# Fitting a helical minibinder to the toxin CcdB

The starting design is an 82-residue minibinder that lays its second and third helices against the toxin CcdB from Burkholderiales. All the complexes here are computer models, and every binding outcome is a prediction drawn from them, not a measurement.

Target sequence: MARFDIFANPFAAERVHTPFVLDVQNDHLGPLATRIVIPLRAPGSYGRQATGLNPLLDVNGMAVVLDTAALAPVPASLLKQPVCRADTRRDDVLDALDTLFGSY

Starting design: SEVIVIIRNAIALLRRMLERTDDEEIKEVLREIIRYLEEILEVVEERGELSEEEARDTLRDVRAGMHYVFRTVARILERRNQ

Here is the predicted structure of the unmutated complex.
Amino acid sequence: MARFDIFANPFAAERVHTPFVLDVQNDHLGPLATRIVIPLRAPGSYGRQATGLNPLLDVNGMAVVLDTAALAPVPASLLKQPVCRADTRRDDVLDALDTLFGSY
Amino acid sequence: SEVIVIIRNAIALLRRMLERTDDEEIKEVLREIIRYLEEILEVVEERGELSEEEARDTLRDVRAGMHYVFRTVARILERRNQ
Repeated sequence: MARFDIFANPFAAERVHTPFVLDVQNDHLGPLATRIVIPLRAPGSYGRQATGLNPLLDVNGMAVVLDTAALAPVPASLLKQPVCRADTRRDDVLDALDTLFGSY
Repeated sequence: SEVIVIIRNAIALLRRMLERTDDEEIKEVLREIIRYLEEILEVVEERGELSEEEARDTLRDVRAGMHYVFRTVARILERRNQ
């Protein structure tokens, strides 16, 4: 498991609105027991997107919204088989986090 | 190092909040994020040295933890007013 891996949402009850989660935990700290993830929302489940904060991503042809402000910790043990990666969008993801935190 | 000080200060803040609340749901959130920040601190202290980019990424992690705990505490308190 690595930063920018995308997983199916491990919580089945949430999957209609939140089909996936994006791992944003940096790798240089080694294997932590907890990973910070950002929910990836089905577009019909998300209201108004803010420029820079909530970019659209693609998960195997499905458009999803990065719900950056809803980031949350999950046990690393729940994140087993990534469905794809967001490596090519790393700058957009990091910019969204910086936007959320009032960037340095 | 400046990163270590920031992490230690964040942990100290959350520990003070933990001591002052009697809400078990809030306590559990605080404990969860204290544990997370302590794990980060241990790695950073063991390293001794971080590049500028690694320090920036580490601070993003710390801010994510702090953002989550404050958002969750706010949600719990809002629920209590309903």

The binder's helix 2 follows a target loop containing H28, L29 and L32 and reaches strand residues T34 and I36. Helix 3 meets polar target residues R3, Q25, N26 and D98, then a greasier surface around target L71, P73 and F101. Each swap is made in the working design, the best so far, which at first is the starting design.

## Helix 2 along target Q25 to I36

How is Y36T predicted to fare against the working design? Far worse. The binder's Y36, on helix 2, hydrogen-bonds to target Q25 and packs against Q25, T34 and I36. With threonine, the model cannot place the binder reliably. Threonine keeps a hydroxyl, but probably lacks the reach and broad surface to span this patch.

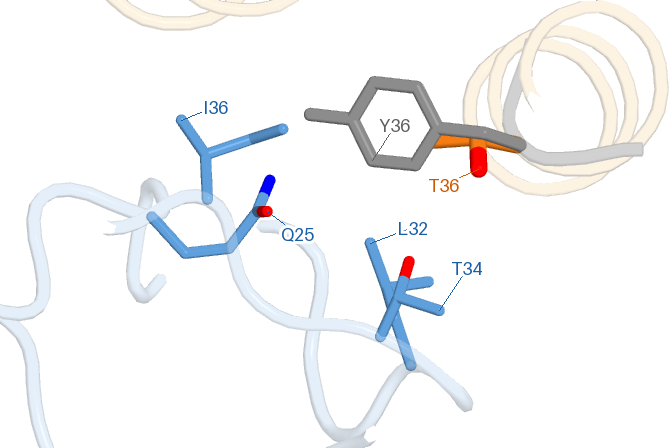
Y36T beside target Q25, L32, T34 and I36, with the old side chain gray, the new one orange and target residues blue. Dashes in these pictures mark polar contacts in a single prediction; the text counts only contacts that most of the models share.

Would adopting R47D improve predicted binding? No, it is a lateral move and is not kept. On helix 2, the binder's R47 hydrogen-bonds to the backbone of target H28, and aspartate also finds a hydrogen bond to that residue. Binder L50 and E54 gain contacts with target H28, while binder E39 lets go of target L32 and A33, and binder D61 loses its bond to target N26. The gains and losses may cancel, and positive charge seems dispensable here.

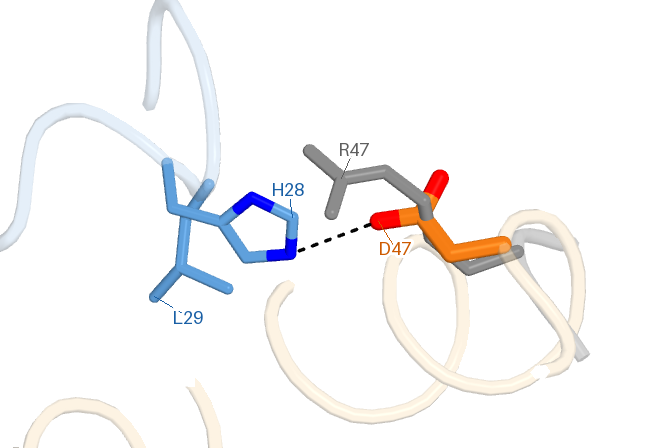
R47D beside target H28 and L29.

## Around target I36 and L71, and the neighboring loops

Is the predicted effect of A64W on affinity positive, negative or null? Strongly negative. The binder's A64, in helix 3, nestles against target I36 and L71, and the tryptophan design has no dependable docking position. Where a methyl group already reaches the target, a double ring probably holds the helix away.

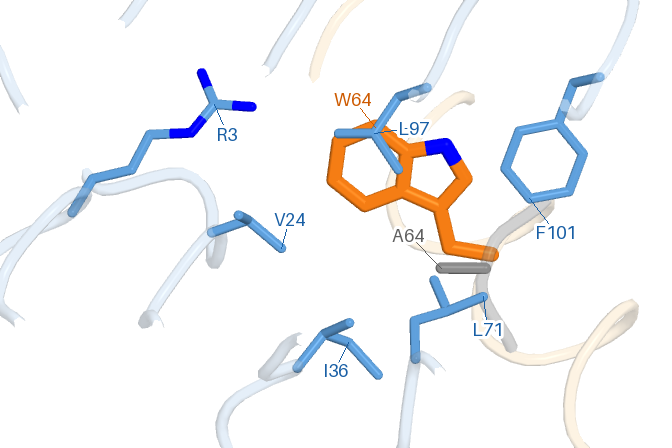
A64W among target R3, V24, I36, L71, L97 and F101.

How does E39K/Y68M compare in the modelling? It fares far worse. The binder's E39, on helix 2, lies against target L32 and hydrogen-bonds to the backbone of A33, while binder Y68, on helix 3, covers target A72 and P73. No convincing complex emerges. One swap reverses a charge and the other removes a ring, and either or both could be responsible.

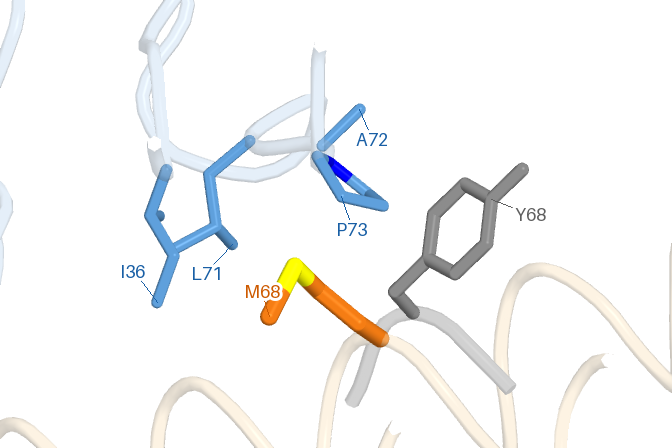
Y68M beside target I36, L71, A72 and P73.

Would Y68T alone be expected to improve the working design? No, it is a large setback, and the binder's placement becomes uncertain. Aromatic faces pack well against proline rings, and a short, branched threonine probably cannot replace the cover that tyrosine gives target A72 and P73.

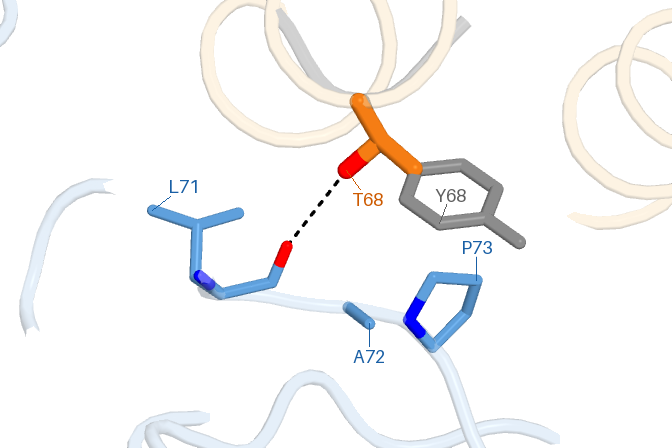
Y68T beside target L71, A72 and P73.

What is the computed effect of Y36M on affinity? Negative, though less severe than threonine at this position. Again the model finds no reliable pose. Methionine might retain some greasy contact with target T34 and I36, but it lacks tyrosine's flat ring and its hydroxyl for target Q25. Both replacements suggest that this spot suits a large aromatic side chain.

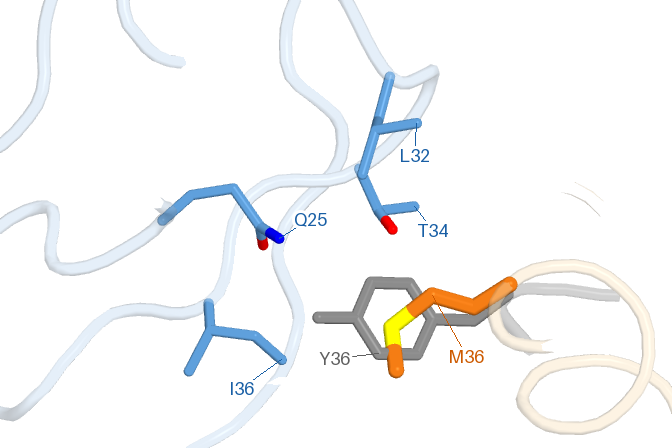
Y36M beside target Q25, L32, T34 and I36.

How is E39K/R71H predicted to fare? Far worse, with no trustworthy arrangement of the two proteins. The binder's R71, on helix 3, hydrogen-bonds to the backbone of target A69 and L71 and rests on A70, a reach that histidine may not match. Lysine, meanwhile, cannot accept a backbone hydrogen bond as glutamate can at target A33. E39K has now appeared in two weakened designs, which makes it a suspect, but neither isolates it.

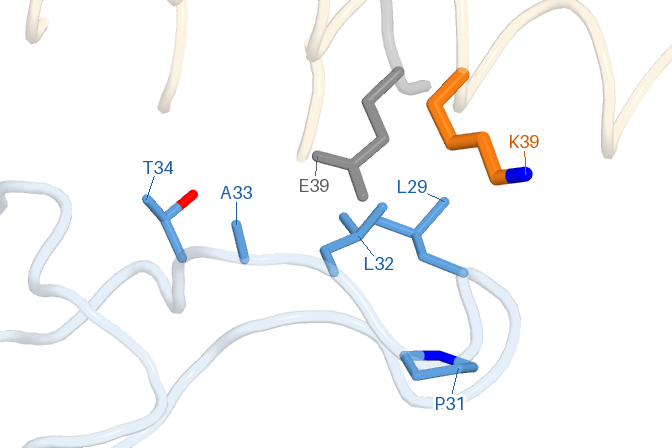
E39K beside target L29, P31, L32, A33 and T34.

Would H67N be a step forward in predicted binding? No, a setback. The binder's H67, on helix 3, hydrogen-bonds to the backbone of target A69 while packing against target L71, L100 and F101. The asparagine design does not dock with confidence. An amide can still form hydrogen bonds, so the likelier loss is the ring's fit against those hydrophobic neighbors.

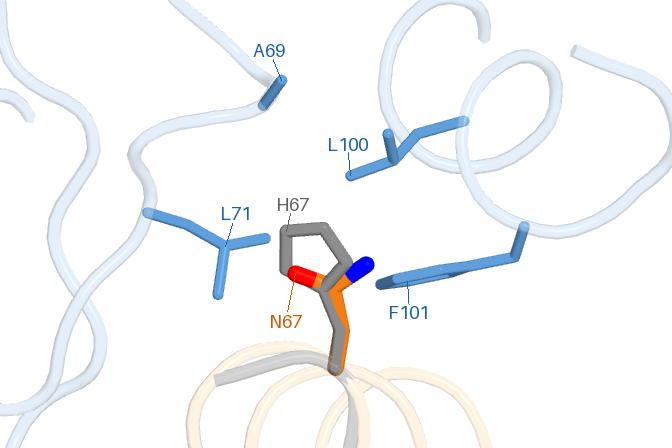
H67N among target A69, L71, L100 and F101.

Which way does A64V move the modelled affinity? Down, though not as far as tryptophan does, and the pose is again unresolved. Valine is chemically suited to target I36 and L71, so size and branching are the likelier problems. Together, the swaps at binder position 64 suggest little room beyond alanine's methyl group.

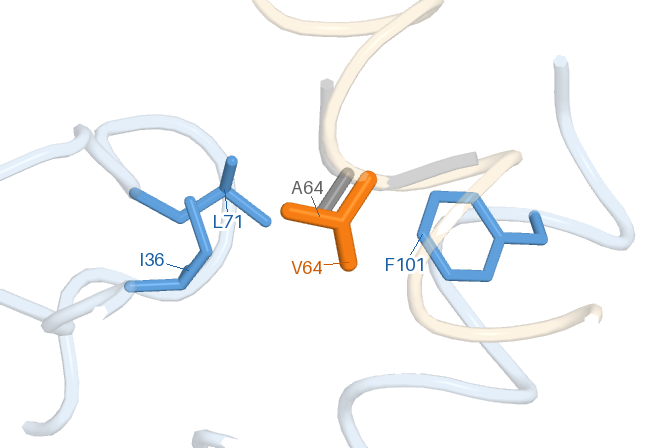
A64V beside target I36, L71 and F101.

## The rim near target P73, A70 and D98

How does I33L fare in the prediction? Worse. The binder's I33, on helix 2, only grazes target P73, yet the leucine design cannot be placed with any certainty. So faint a contact does not explain the result, although the different branching might disturb the binder's own packing.

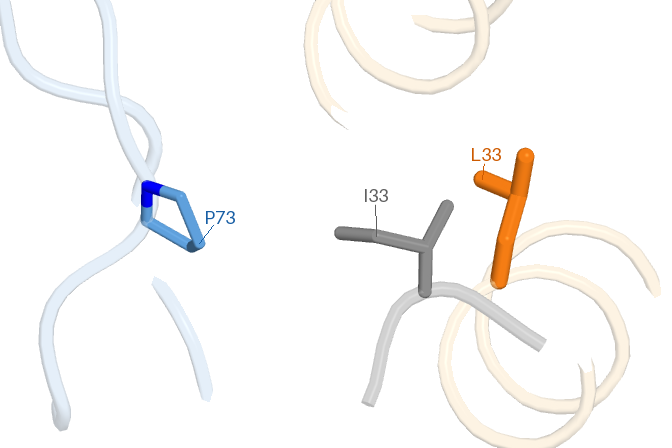
I33L near target P73.

Would adopting R47K/R71A improve predicted binding? No, it comes out about level and is not carried forward. The binder's K47 preserves the hydrogen bond to the backbone of target H28. Binder A71 makes no lasting contact, giving up arginine's hold on target A69, A70 and L71, while binder Y68 gains packing against target L71. The arginine's bonds therefore look dispensable, at least in this pairing. That points further toward E39K in the earlier E39K/R71H design, although histidine could bring problems of its own.

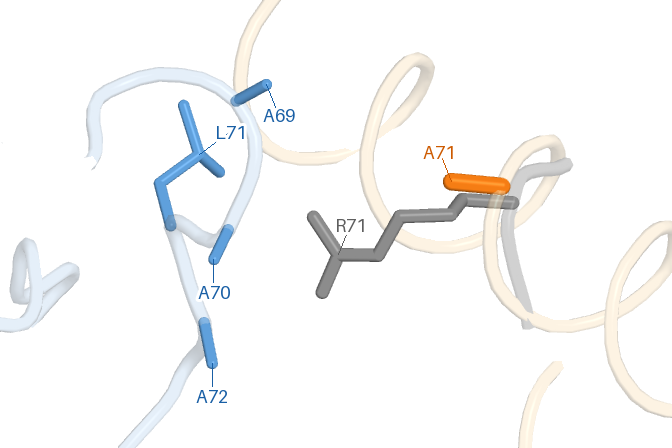
R71A beside target A69, A70, L71 and A72.

Is the predicted effect of E39M/R60M positive, negative or null? Negative, with no well-defined complex. The binder's R60, on helix 3, sits near the like charge of target R3, but also packs on target L94 and forms a salt bridge with D98. Methionine would remove the possible repulsion and the salt bridge together. At binder position 39, it would forfeit the hydrogen bond to target A33. Either polar loss could matter, and the blame cannot be divided.

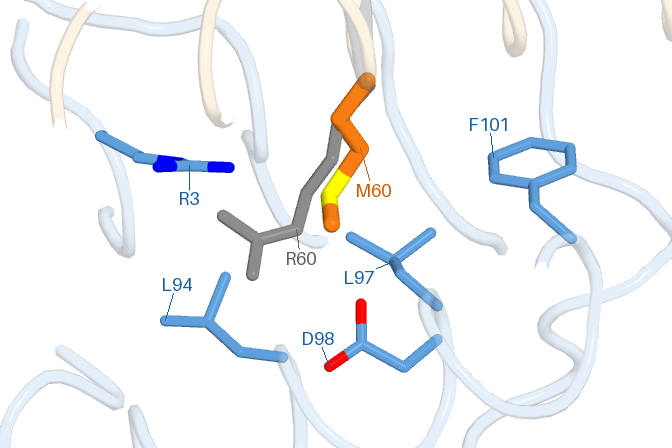
R60M among target R3, L94, L97, D98 and F101.

How is Y68R expected to fare? Far worse, and the model settles on no firm pose. Arginine is long enough to reach target A72 and P73, but brings a flexible, charged group to a nonpolar spot. Every design lacking the binder's Y68 has fallen sharply, which suggests that the aromatic ring matters more than length.

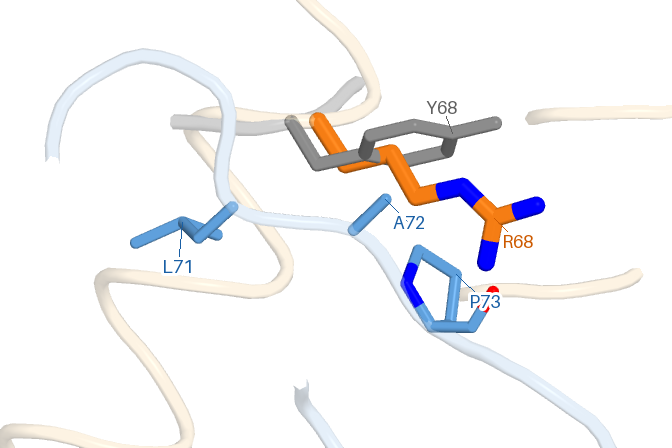
Y68R, laid onto the earlier design's pose, beside target L71, A72 and P73.

## Target L29 and L32, P73 and F101

Would V43A improve the working design's predicted binding? Yes, it is an improvement, and it becomes the working design. On helix 2, the binder's A43 packs against target L29 just as valine does before it. Binder V44 now joins in, while binder I40 slips to a faint touch. The smaller side chain may let the helix settle more comfortably around this leucine, and alanine also favors helix formation more than valine does.

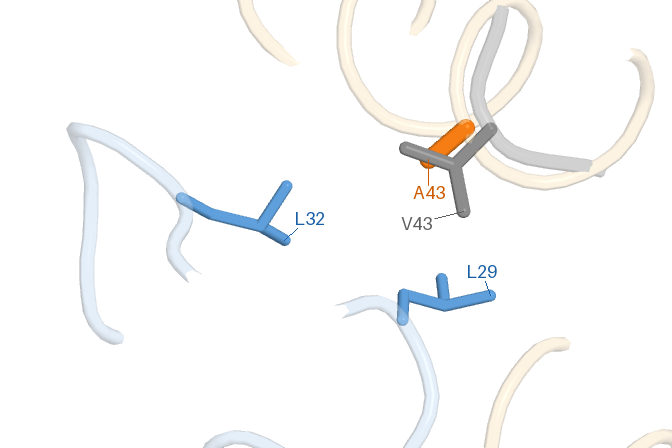
V43A beside target L29 and L32.

What is the computed effect of adding E32Y/R63K? Strongly positive, and both swaps join V43A in the working design. On helix 2, the binder's E32 hardly reaches target P73, whereas Y32 packs against it. On helix 3, binder K63 keeps arginine's contact with target F101 but drops its hydrogen bond to target S103. A further aromatic ring on the proline is a plausible source of the gain, but neither swap is tested alone, so the credit belongs to the pair.

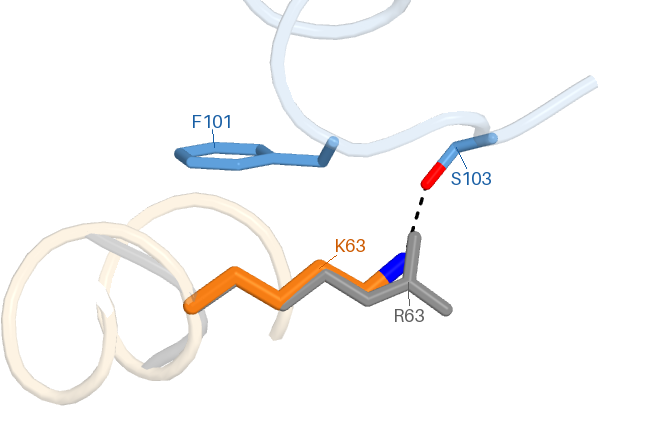
R63K beside target F101 and S103.

How does I40F compare with this working design in the modelling? It fares far worse and is dropped. The binder's I40, on helix 2, only brushes target L29 and L32, and phenylalanine packs against both, while binder E39 loses its packing on target A33. The contacts alone hardly explain so large a fall. The ring may crowd the loop or strain the helix against it.

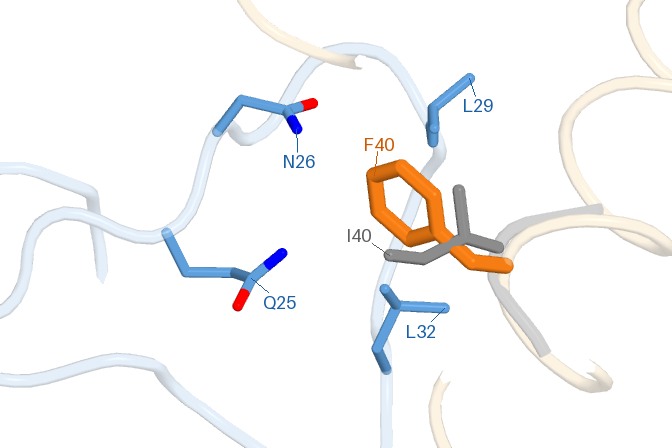
I40F beside target Q25, N26, L29 and L32.

Would I40F/R47K be expected to improve on the working design? No, it is a large setback and is not kept. The binder's F40 now presses on target Q25 as well as L29 and L32, and binder K47 retains the bond to the backbone of target H28. Binder D61 gains a hydrogen bond to the backbone of target N26, while binder D57 stops packing on that residue. Since I40F is already damaging alone, it is the likely cause, and its extra contact evidently does not mean a better fit.

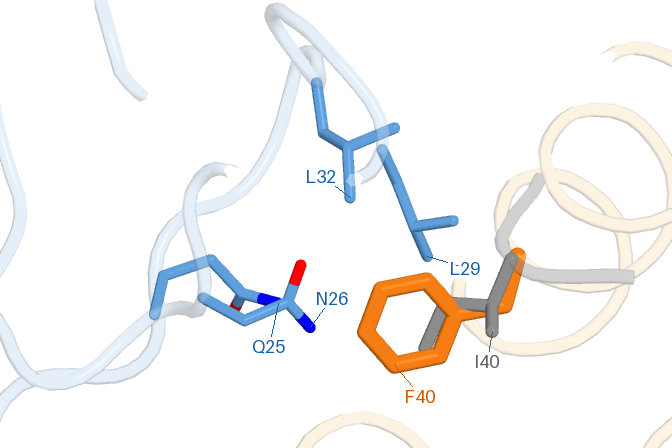
I40F, from the I40F/R47K design, beside target Q25, N26, L29 and L32.

## What the CcdB surface favors

The best design overall is E32Y/V43A/R63K. It has a confidently modelled interface and is predicted to bind far better than the starting design.

Final design: SEVIVIIRNAIALLRRMLERTDDEEIKEVLRYIIRYLEEILEAVEERGELSEEEARDTLRDVKAGMHYVFRTVARILERRNQ

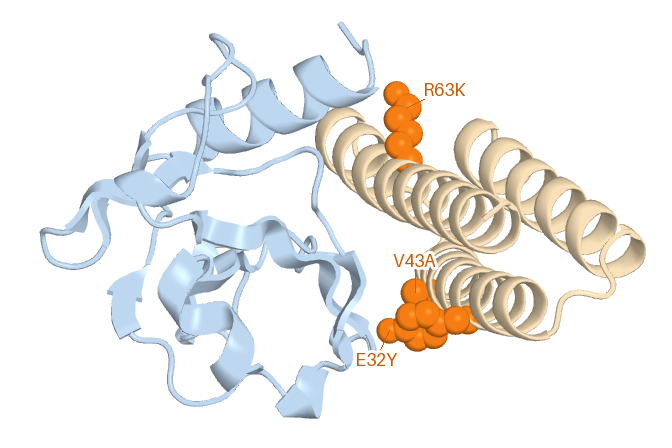
The whole final complex, with the target pale blue, the binder pale orange and the side chains that differ from the start as orange spheres.

The predictions favor rings at the heart of this interface: binder Y36 over target T34 and I36, binder Y68 over target A72 and P73, and binder H67 between target L71, L100 and F101. They also favor binder Y32 on target P73, together with binder K63 on target F101. Where the helices come close, they prefer small side chains, with alanine at binder position 64 against target I36 and L71, and at position 43 against target L29.

Among the polar contacts, binder E39 and R60 look worth keeping, although they are changed only in paired swaps. Binder D57 and D61, which engage target R3, Q25 and N26, persist but are untested. Binder positions 47 and 71 appear more forgiving. The predictions argue against replacing the central rings, adding bulk at binder position 40 or 64, or exchanging binder I33 for leucine.